Fitting a minibinder to a CheB-type methylesterase domain

A serine, leading a short loop of threonine and glycine into a helix, marks this site on the CheB-type methylesterase domain of protein-glutamate methylesterase/protein-glutamine glutaminase 2 from Cupriavidus pinatubonensis. Every structure and outcome here is computed, and nothing comes from measurement.

Target sequence: LLSTEKLIILGASTGGTEAIKDFLMPLPPDSPAVLIVQHMPAGFTRSFAQRLDGLCRITVKEAEHGERVLPGYAYIAPGDSHLRLARSGANYVAHLSQEAPVNRHRPSVDVLFDSAAEHGGKNVIGVILTGMGKDGAKGMLRMREAGAYNLAQDESTCIVFGMPKEAIAAGGVHEVVPLHSMTQRVMARLATY

Starting minibinder, 91 residues: GVQEVLKEAEELAQKMRKFYAQMNDDDYEKFRDALDNAERLQILYEILKMLVEMGDPELAGLLEKAENMLKDAIEIVKKAAIEVEEFLKNR

Predicted complex (target, then binder):
Amino acid sequence: LLSTEKLIILGASTGGTEAIKDFLMPLPPDSPAVLIVQHMPAGFTRSFAQRLDGLCRITVKEAEHGERVLPGYAYIAPGDSHLRLARSGANYVAHLSQEAPVNRHRPSVDVLFDSAAEHGGKNVIGVILTGMGKDGAKGMLRMREAGAYNLAQDESTCIVFGMPKEAIAAGGVHEVVPLHSMTQRVMARLATY
Amino acid sequence: GVQEVLKEAEELAQKMRKFYAQMNDDDYEKFRDALDNAERLQILYEILKMLVEMGDPELAGLLEKAENMLKDAIEIVKKAAIEVEEFLKNR
Repeated sequence: LLSTEKLIILGASTGGTEAIKDFLMPLPPDSPAVLIVQHMPAGFTRSFAQRLDGLCRITVKEAEHGERVLPGYAYIAPGDSHLRLARSGANYVAHLSQEAPVNRHRPSVDVLFDSAAEHGGKNVIGVILTGMGKDGAKGMLRMREAGAYNLAQDESTCIVFGMPKEAIAAGGVHEVVPLHSMTQRVMARLATY
Repeated sequence: GVQEVLKEAEELAQKMRKFYAQMNDDDYEKFRDALDNAERLQILYEILKMLVEMGDPELAGLLEKAENMLKDAIEIVKKAAIEVEEFLKNR
């Protein structure tokens, strides 16, 4: 029996720490689970998550290997680990690993997005925010091909319009949205299911 | 400032990716390496700044170091970008 629970799957890089804060703060406490890759080094993810947790109505934490992915939680990939969406029976779980960097990054947005395409499919709302490079662009297309609905941050609100631009160019994006509207657009989409 | 240099450098990198699907030029490789390093330092700076502002003042020394390293990295990006821009202009 496959889960029908919705998931928000999000990637960011340069400018992403503030963008993630702005995205998460308006989410109500009963929001779908959020899985997040922010390009970041080891050693800072727990503190980053703890500070966001203090500002948000949802619970924000550093992801732990094998834990259930639950509504009302945001899970942030630890620096220097890849985060994947996986399944354990009818449950979604977080899977952490230390394989080689992808697109020069660990965590990589493409690693998360590919796993969401494989295991989440049409339950996924994908979000790609400000960042340099192209990490996440191919994965967002794969999520779209698997039935996900995907949004990218617009140029005017990005610190660096790299990753969203590449995702748009790859054909994976349904909506292009300024950061200050992103959460409302995601919630509006969630209301259509 | 730093964010403007990073924006311009990303635009240059995007142009190079699209125009030259693979470029084996030493100048482009140096530019890519410099940009990767600056990106990592910018992200580190952003995280440390947020943590210091939100109540971790013990990180202020590390934040200052990251900021100085980022400034140095940005100068390297600027120099490397000149070489790549000259390649595009002379094409």

That serine is target S13. The binder's second helix runs past it, from target R104 to target F44 and R51. Helix 1 lies against target M132 and V160, and helix 3 reaches target F44. Each round mutates the incumbent, the best binder so far.

1. Problem: Does the A60→E, E67→Y variant enhance binding to the target? Solution: No, predicted binding is about the same, and the incumbent stays. Neither helix 3 position makes steady contact with the target before or after, so the new charge and ring apparently have little to act on.

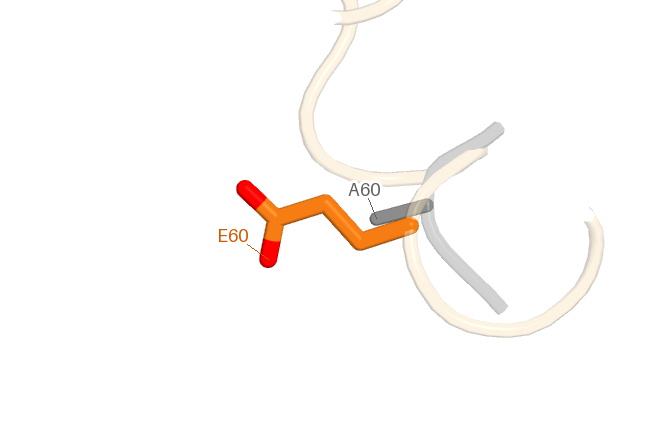
A60→E, with the old side chain gray and the new one orange; target residues, blue in other close-ups, are too distant to appear. Dashes in these pictures mark polar contacts in a single prediction; the text counts only contacts that most of the models share.

2. Problem: Should E10→Q, D27→E, R32→I be considered a gain-of-binding variant? Solution: No, it is predicted to be neutral and is dropped. In helix 1, glutamine keeps glutamate's contacts with target M132, V160 and G162 and its hydrogen bond to the target G133 backbone, none of which requires a charge. In helix 2, position 27 has no steady partner, while I32 removes a positive charge near target R104 but only grazes that residue.

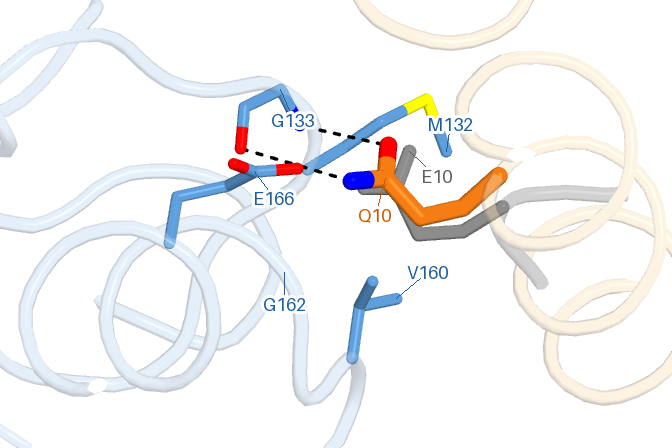
E10→Q beside target M132, G133, V160, G162 and E166.

3. Problem: Are I43→N and D56→E a gain-of-affinity pair? Solution: Yes, predicted affinity improves slightly, and both are kept. In helix 2, isoleucine rests against target S13, H39 and M40, whereas asparagine hydrogen-bonds to target S13, T14 and the H39 backbone. Loop residue E56 retains the salt bridge to target R51 and adds contact with its longer side chain. Either mutation could be responsible.

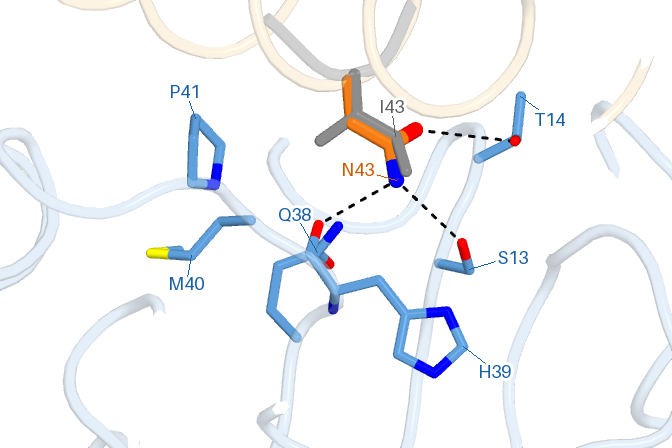
I43→N among target S13, T14, H39 and M40.

4. Problem: Does the A9→G, Y28→K, R32→I variant enhance binding? Solution: Yes, it enhances modelled binding and becomes the incumbent. Positions 9 and 28 have no steady target contact before or after. I32 now lies against target R104, replacing a like-charge encounter. That looks helpful, but the same mutation appears in neutral round 2, so the contacts do not fully explain the gain.

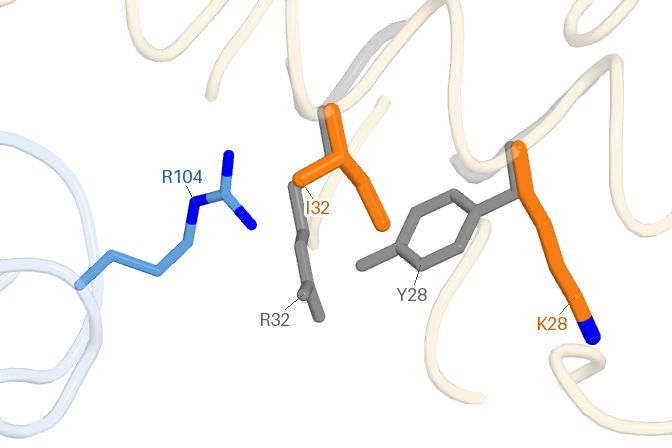
R32→I and Y28→K with target R104.

5. Problem: Should E10→Q with E56→D be considered a gain-of-binding variant? Solution: No, the computed effect is neutral, and neither is kept. Q10 preserves the contacts of E10 and removes a negative charge near target E166. D56 keeps the salt bridge to target R51 but no longer lies against it, and binder N43 loses its hydrogen bond to target T14. Small gains and losses may cancel.

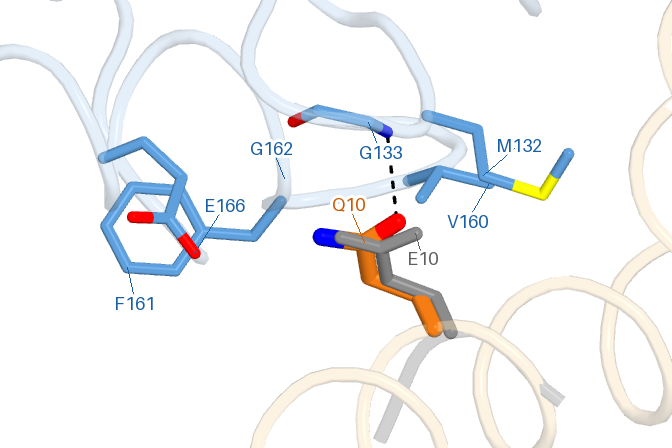
E10→Q near target M132, G133, V160 and E166.

6. Problem: Are Q3→W, R40→H and E46→V a gain-of-affinity combination? Solution: No, predicted affinity falls sharply, and the incumbent stays. In the incumbent, Q3 touches target I159, while R40 and E46 in helix 2 hydrogen-bond to the backbone of target R104 and G15, respectively. The variant cannot be placed reliably, so its contacts are unknown. Valine's side chain cannot hydrogen-bond, which is one possible cause among the three mutations.

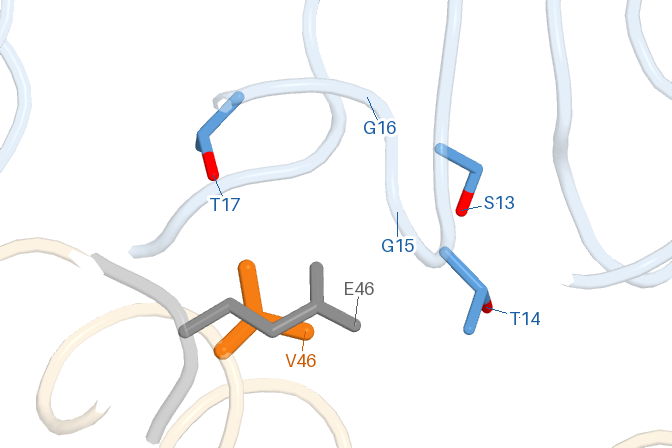
E46→V beside target S13, T14, G15, G16 and T17.

7. Problem: Does the Q3→F, I47→L, G55→D variant enhance binding? Solution: Yes, binding is expected to improve, and all three carry forward. L47, in helix 2, keeps target M40 and F44 and trades target T17 for P41, a nonpolar setting that plausibly suits leucine. F3 loses target I159, and loop residue D55 loses glycine's faint contact with target R51. The whole binder also shifts: its L6 and E10 leave target M132, Y20 arrives there, and R17 meets target I159 and V160. No single mutation can take the credit.

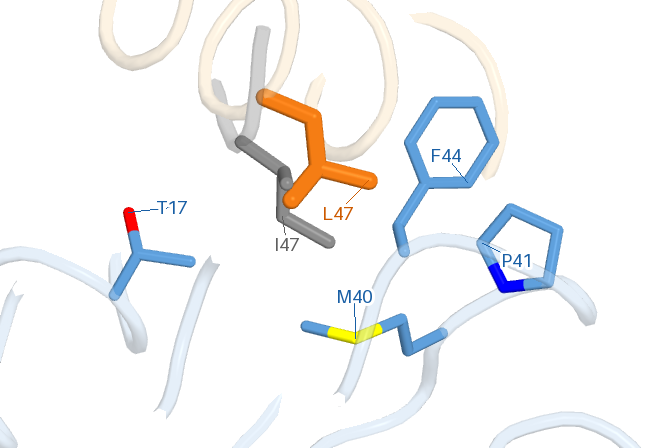
I47→L with target T17, M40, P41 and F44.

8. Problem: Should R17→L with L62→E be considered a gain-of-binding variant? Solution: No, predicted binding stays about level, and the pair is set aside. In helix 1, the shorter L17 holds target V160 but loses I159. In helix 3, E62 exchanges nonpolar contact with target F44 for a hydrogen bond to target S47, with no evident net benefit.

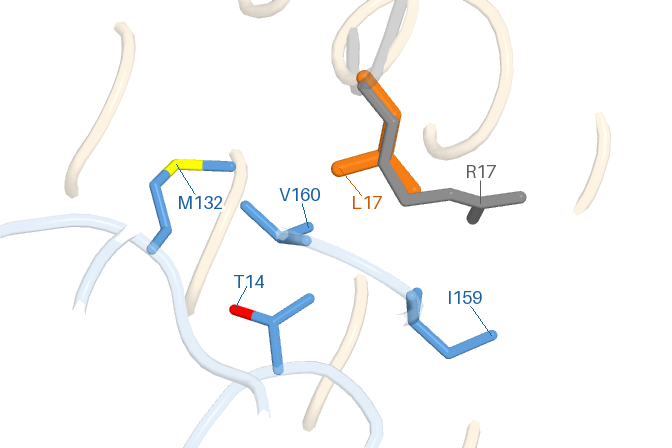
R17→L near target T14, M132, I159 and V160.

9. Problem: Are D27→E and N43→I a gain-of-affinity pair? Solution: Yes, computed affinity improves slightly, giving a new incumbent. Position 27 still lacks a steady partner. By now N43 hydrogen-bonds only to the target H39 backbone; isoleucine rests against that histidine instead, and binder E39 gains contact with target T14. Why might reversing a round 3 mutation help? The shifted binder may have less use for an amide here, although neither round tests position 43 alone.

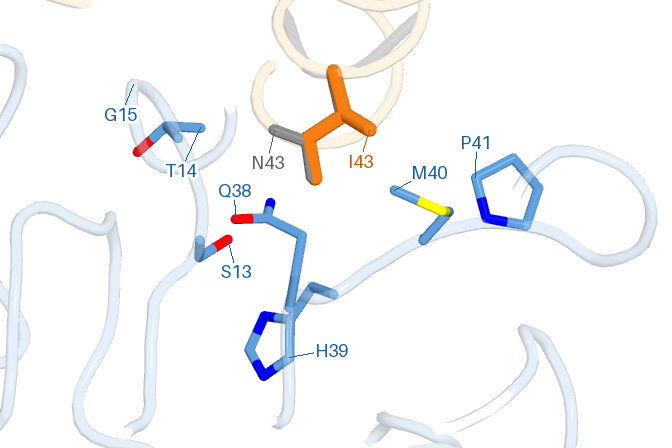
N43→I among target S13, T14, H39 and M40.

10. Problem: Does the R17→L, I32→Q, L62→E variant enhance binding? Solution: No, modelled binding is essentially unaltered, and the incumbent stays. L17 again keeps only target V160. Q32 lies against target R104 as isoleucine does, suggesting that a polar, uncharged residue also fits. E62 hydrogen-bonds to target S47 and this time retains target F44, yet the set brings no advantage.

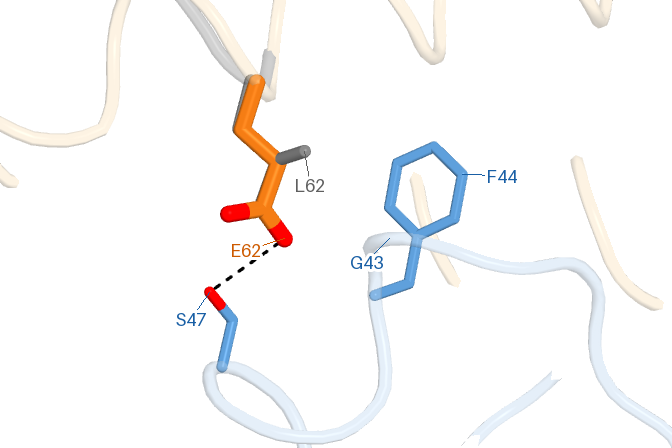
L62→E beside target G43, F44 and S47.

11. Problem: Should Y20→M, E46→T, M50→Q be considered a gain-of-binding variant? Solution: No, it suffers a large predicted loss and is discarded. In helix 1, Y20 covers target M132, V160 and G162 and hydrogen-bonds to the target G133 backbone; methionine keeps only M132. E46 hydrogen-bonds to target T17 and the G15 backbone, while threonine merely touches T17. Further along helix 2, Q50 keeps target R51 and hydrogen-bonds to target T17, but gives up methionine's contacts with target S47 and F48. Any of these losses may contribute.

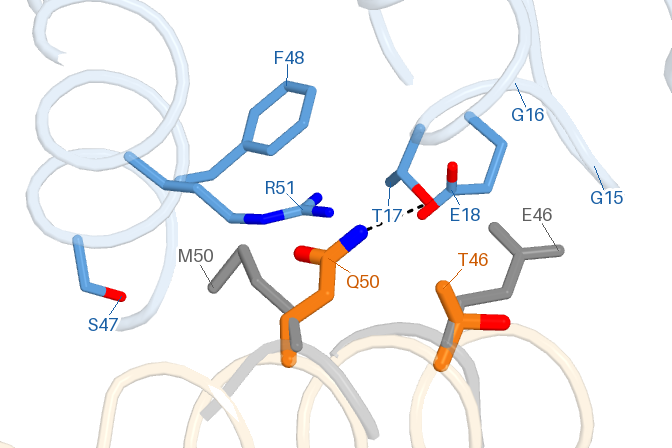
M50→Q and E46→T with target G15, T17, S47, F48 and R51.

12. Problem: Are R40→M, Q42→L and E46→T a gain-of-affinity combination? Solution: No, predicted affinity slips slightly, and none of these helix 2 mutations is kept. M40 makes fuller contact with target P41, and L42 preserves contact with target T14. T46 again loses glutamate's hydrogen bonds and scarcely reaches target T17. The milder outcome suggests that the other mutations matter in round 11, or that new contacts compensate here, including hydrogen bonds from binder R17 and K65 to the backbone of target I159 and A42.

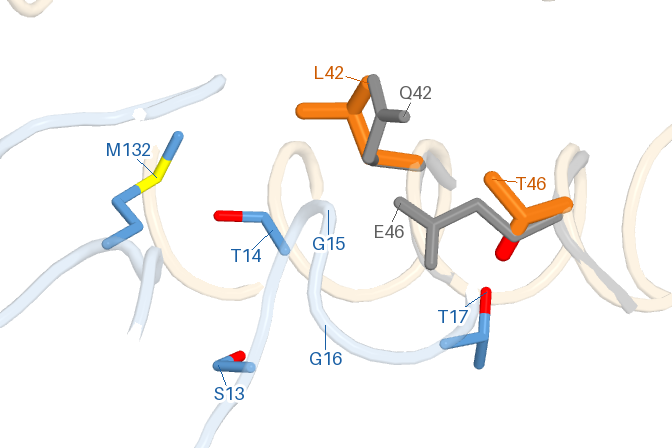
E46→T and Q42→L near target T14, G15, T17 and M132.

13. Problem: Does the I32→Y, E46→N variant enhance binding? Solution: No, it reduces computed binding, and the incumbent stays. Y32 maintains contact with target R104, although binder D36 no longer lies against that arginine. N46 only brushes target G15 and T17, forming neither hydrogen bond. Asparagine probably lacks the reach or charge needed here, though the bulky tyrosine may share the blame.

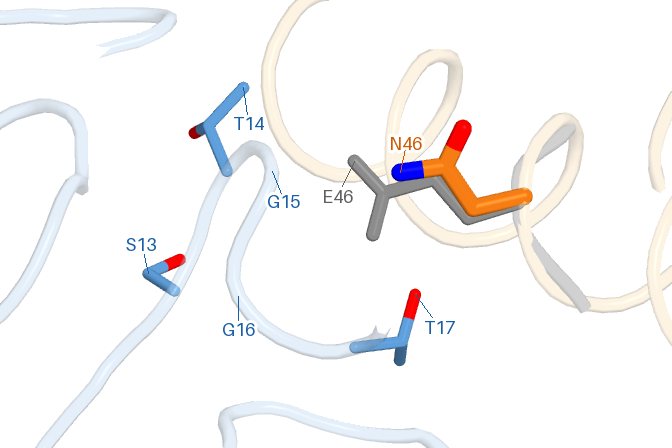
E46→N beside the target stretch from S13 to T17.

14. Problem: Should Q14→E with A21→Y be considered a gain-of-binding variant? Solution: No, this helix 1 pair is predicted to be neutral and is dropped. Position 14 has no steady target contact in either form. Tyrosine reaches further than alanine and hydrogen-bonds to the target F161 backbone, but neighbouring Y20 loses target G162, perhaps offsetting the gain.

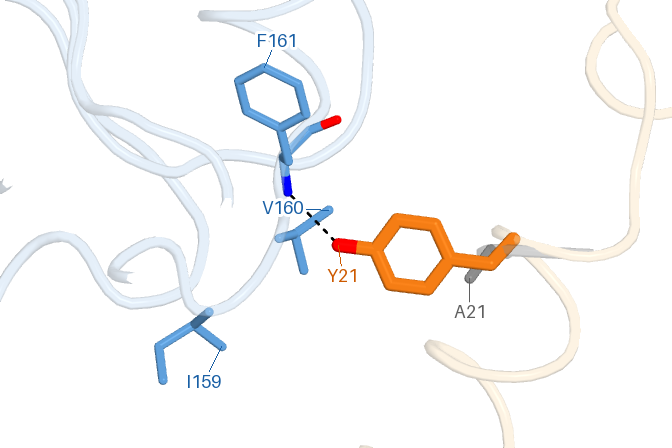
A21→Y near target I159, V160 and F161.

15. Problem: Are D36→S and E56→D a gain-of-affinity pair? Solution: No, expected affinity is about unchanged, and neither carries forward. In helix 2, S36 gives up a salt bridge and most contact with target R104. The shorter D56 loses the hydrogen bond that E56 now makes to target Q50. These polar links may be worth little because water competes for them.

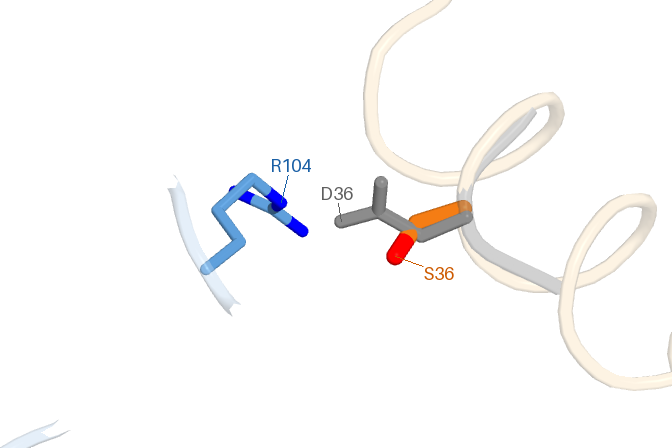
D36→S beside target R104.

16. Problem: Does the L35→M, D36→Y variant enhance binding? Solution: No, predicted binding is much the same, and the incumbent stays. In helix 2, M35 meets target M132 as leucine does. Y36 loses the salt bridge but lies against target R104 and H105, so ring contact may stand in for charge pairing.

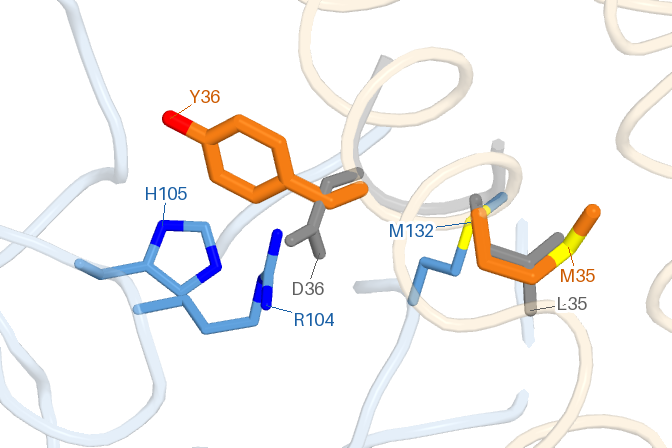
D36→Y and L35→M with target R104, H105 and M132.

The best design is the incumbent from round 9, predicted to bind far better than the start, with a confidently modelled interface. It carries Q3→F, A9→G, D27→E, Y28→K, R32→I, I47→L, G55→D and D56→E.

Final sequence: GVFEVLKEGEELAQKMRKFYAQMNDDEKEKFIDALDNAERLQILYELLKMLVEMDEPELAGLLEKAENMLKDAIEIVKKAAIEVEEFLKNR

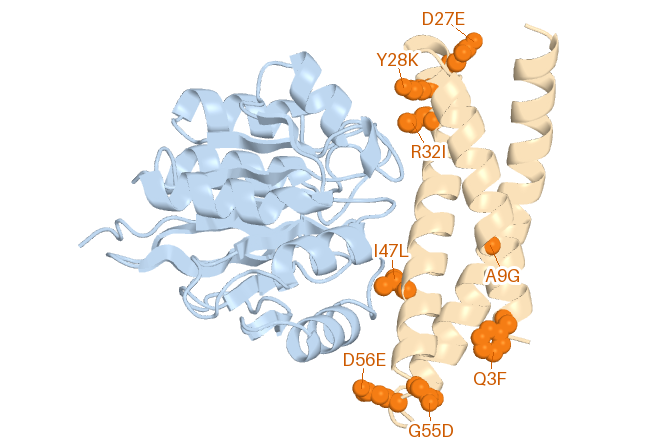
The whole final complex, with the target pale blue, the binder pale orange and side chains that differ from the start as orange spheres.

What, then, does this target want? The predictions favor glutamate at binder position 46, hydrogen-bonded to target G15 and T17. Every variant with valine, threonine or asparagine there fares worse, though each carries other mutations. Nearby, binder E39, never varied, hydrogen-bonds to target S13, H39 and H105. Around this polar centre, the favored design places large, mostly nonpolar side chains: Y20 against target M132 and V160, L47 against target M40, P41 and F44, and M50 against target F48.

Beside target R104, the predictions lean toward an uncharged residue at binder position 32. They allow isoleucine or asparagine at 43 and tolerate the alternatives tried at 17, 35, 36, 56 and 62. They argue against shortening E46, especially while also replacing Y20 and M50, and against assuming that an extra hydrogen bond at the edge of the interface will improve binding.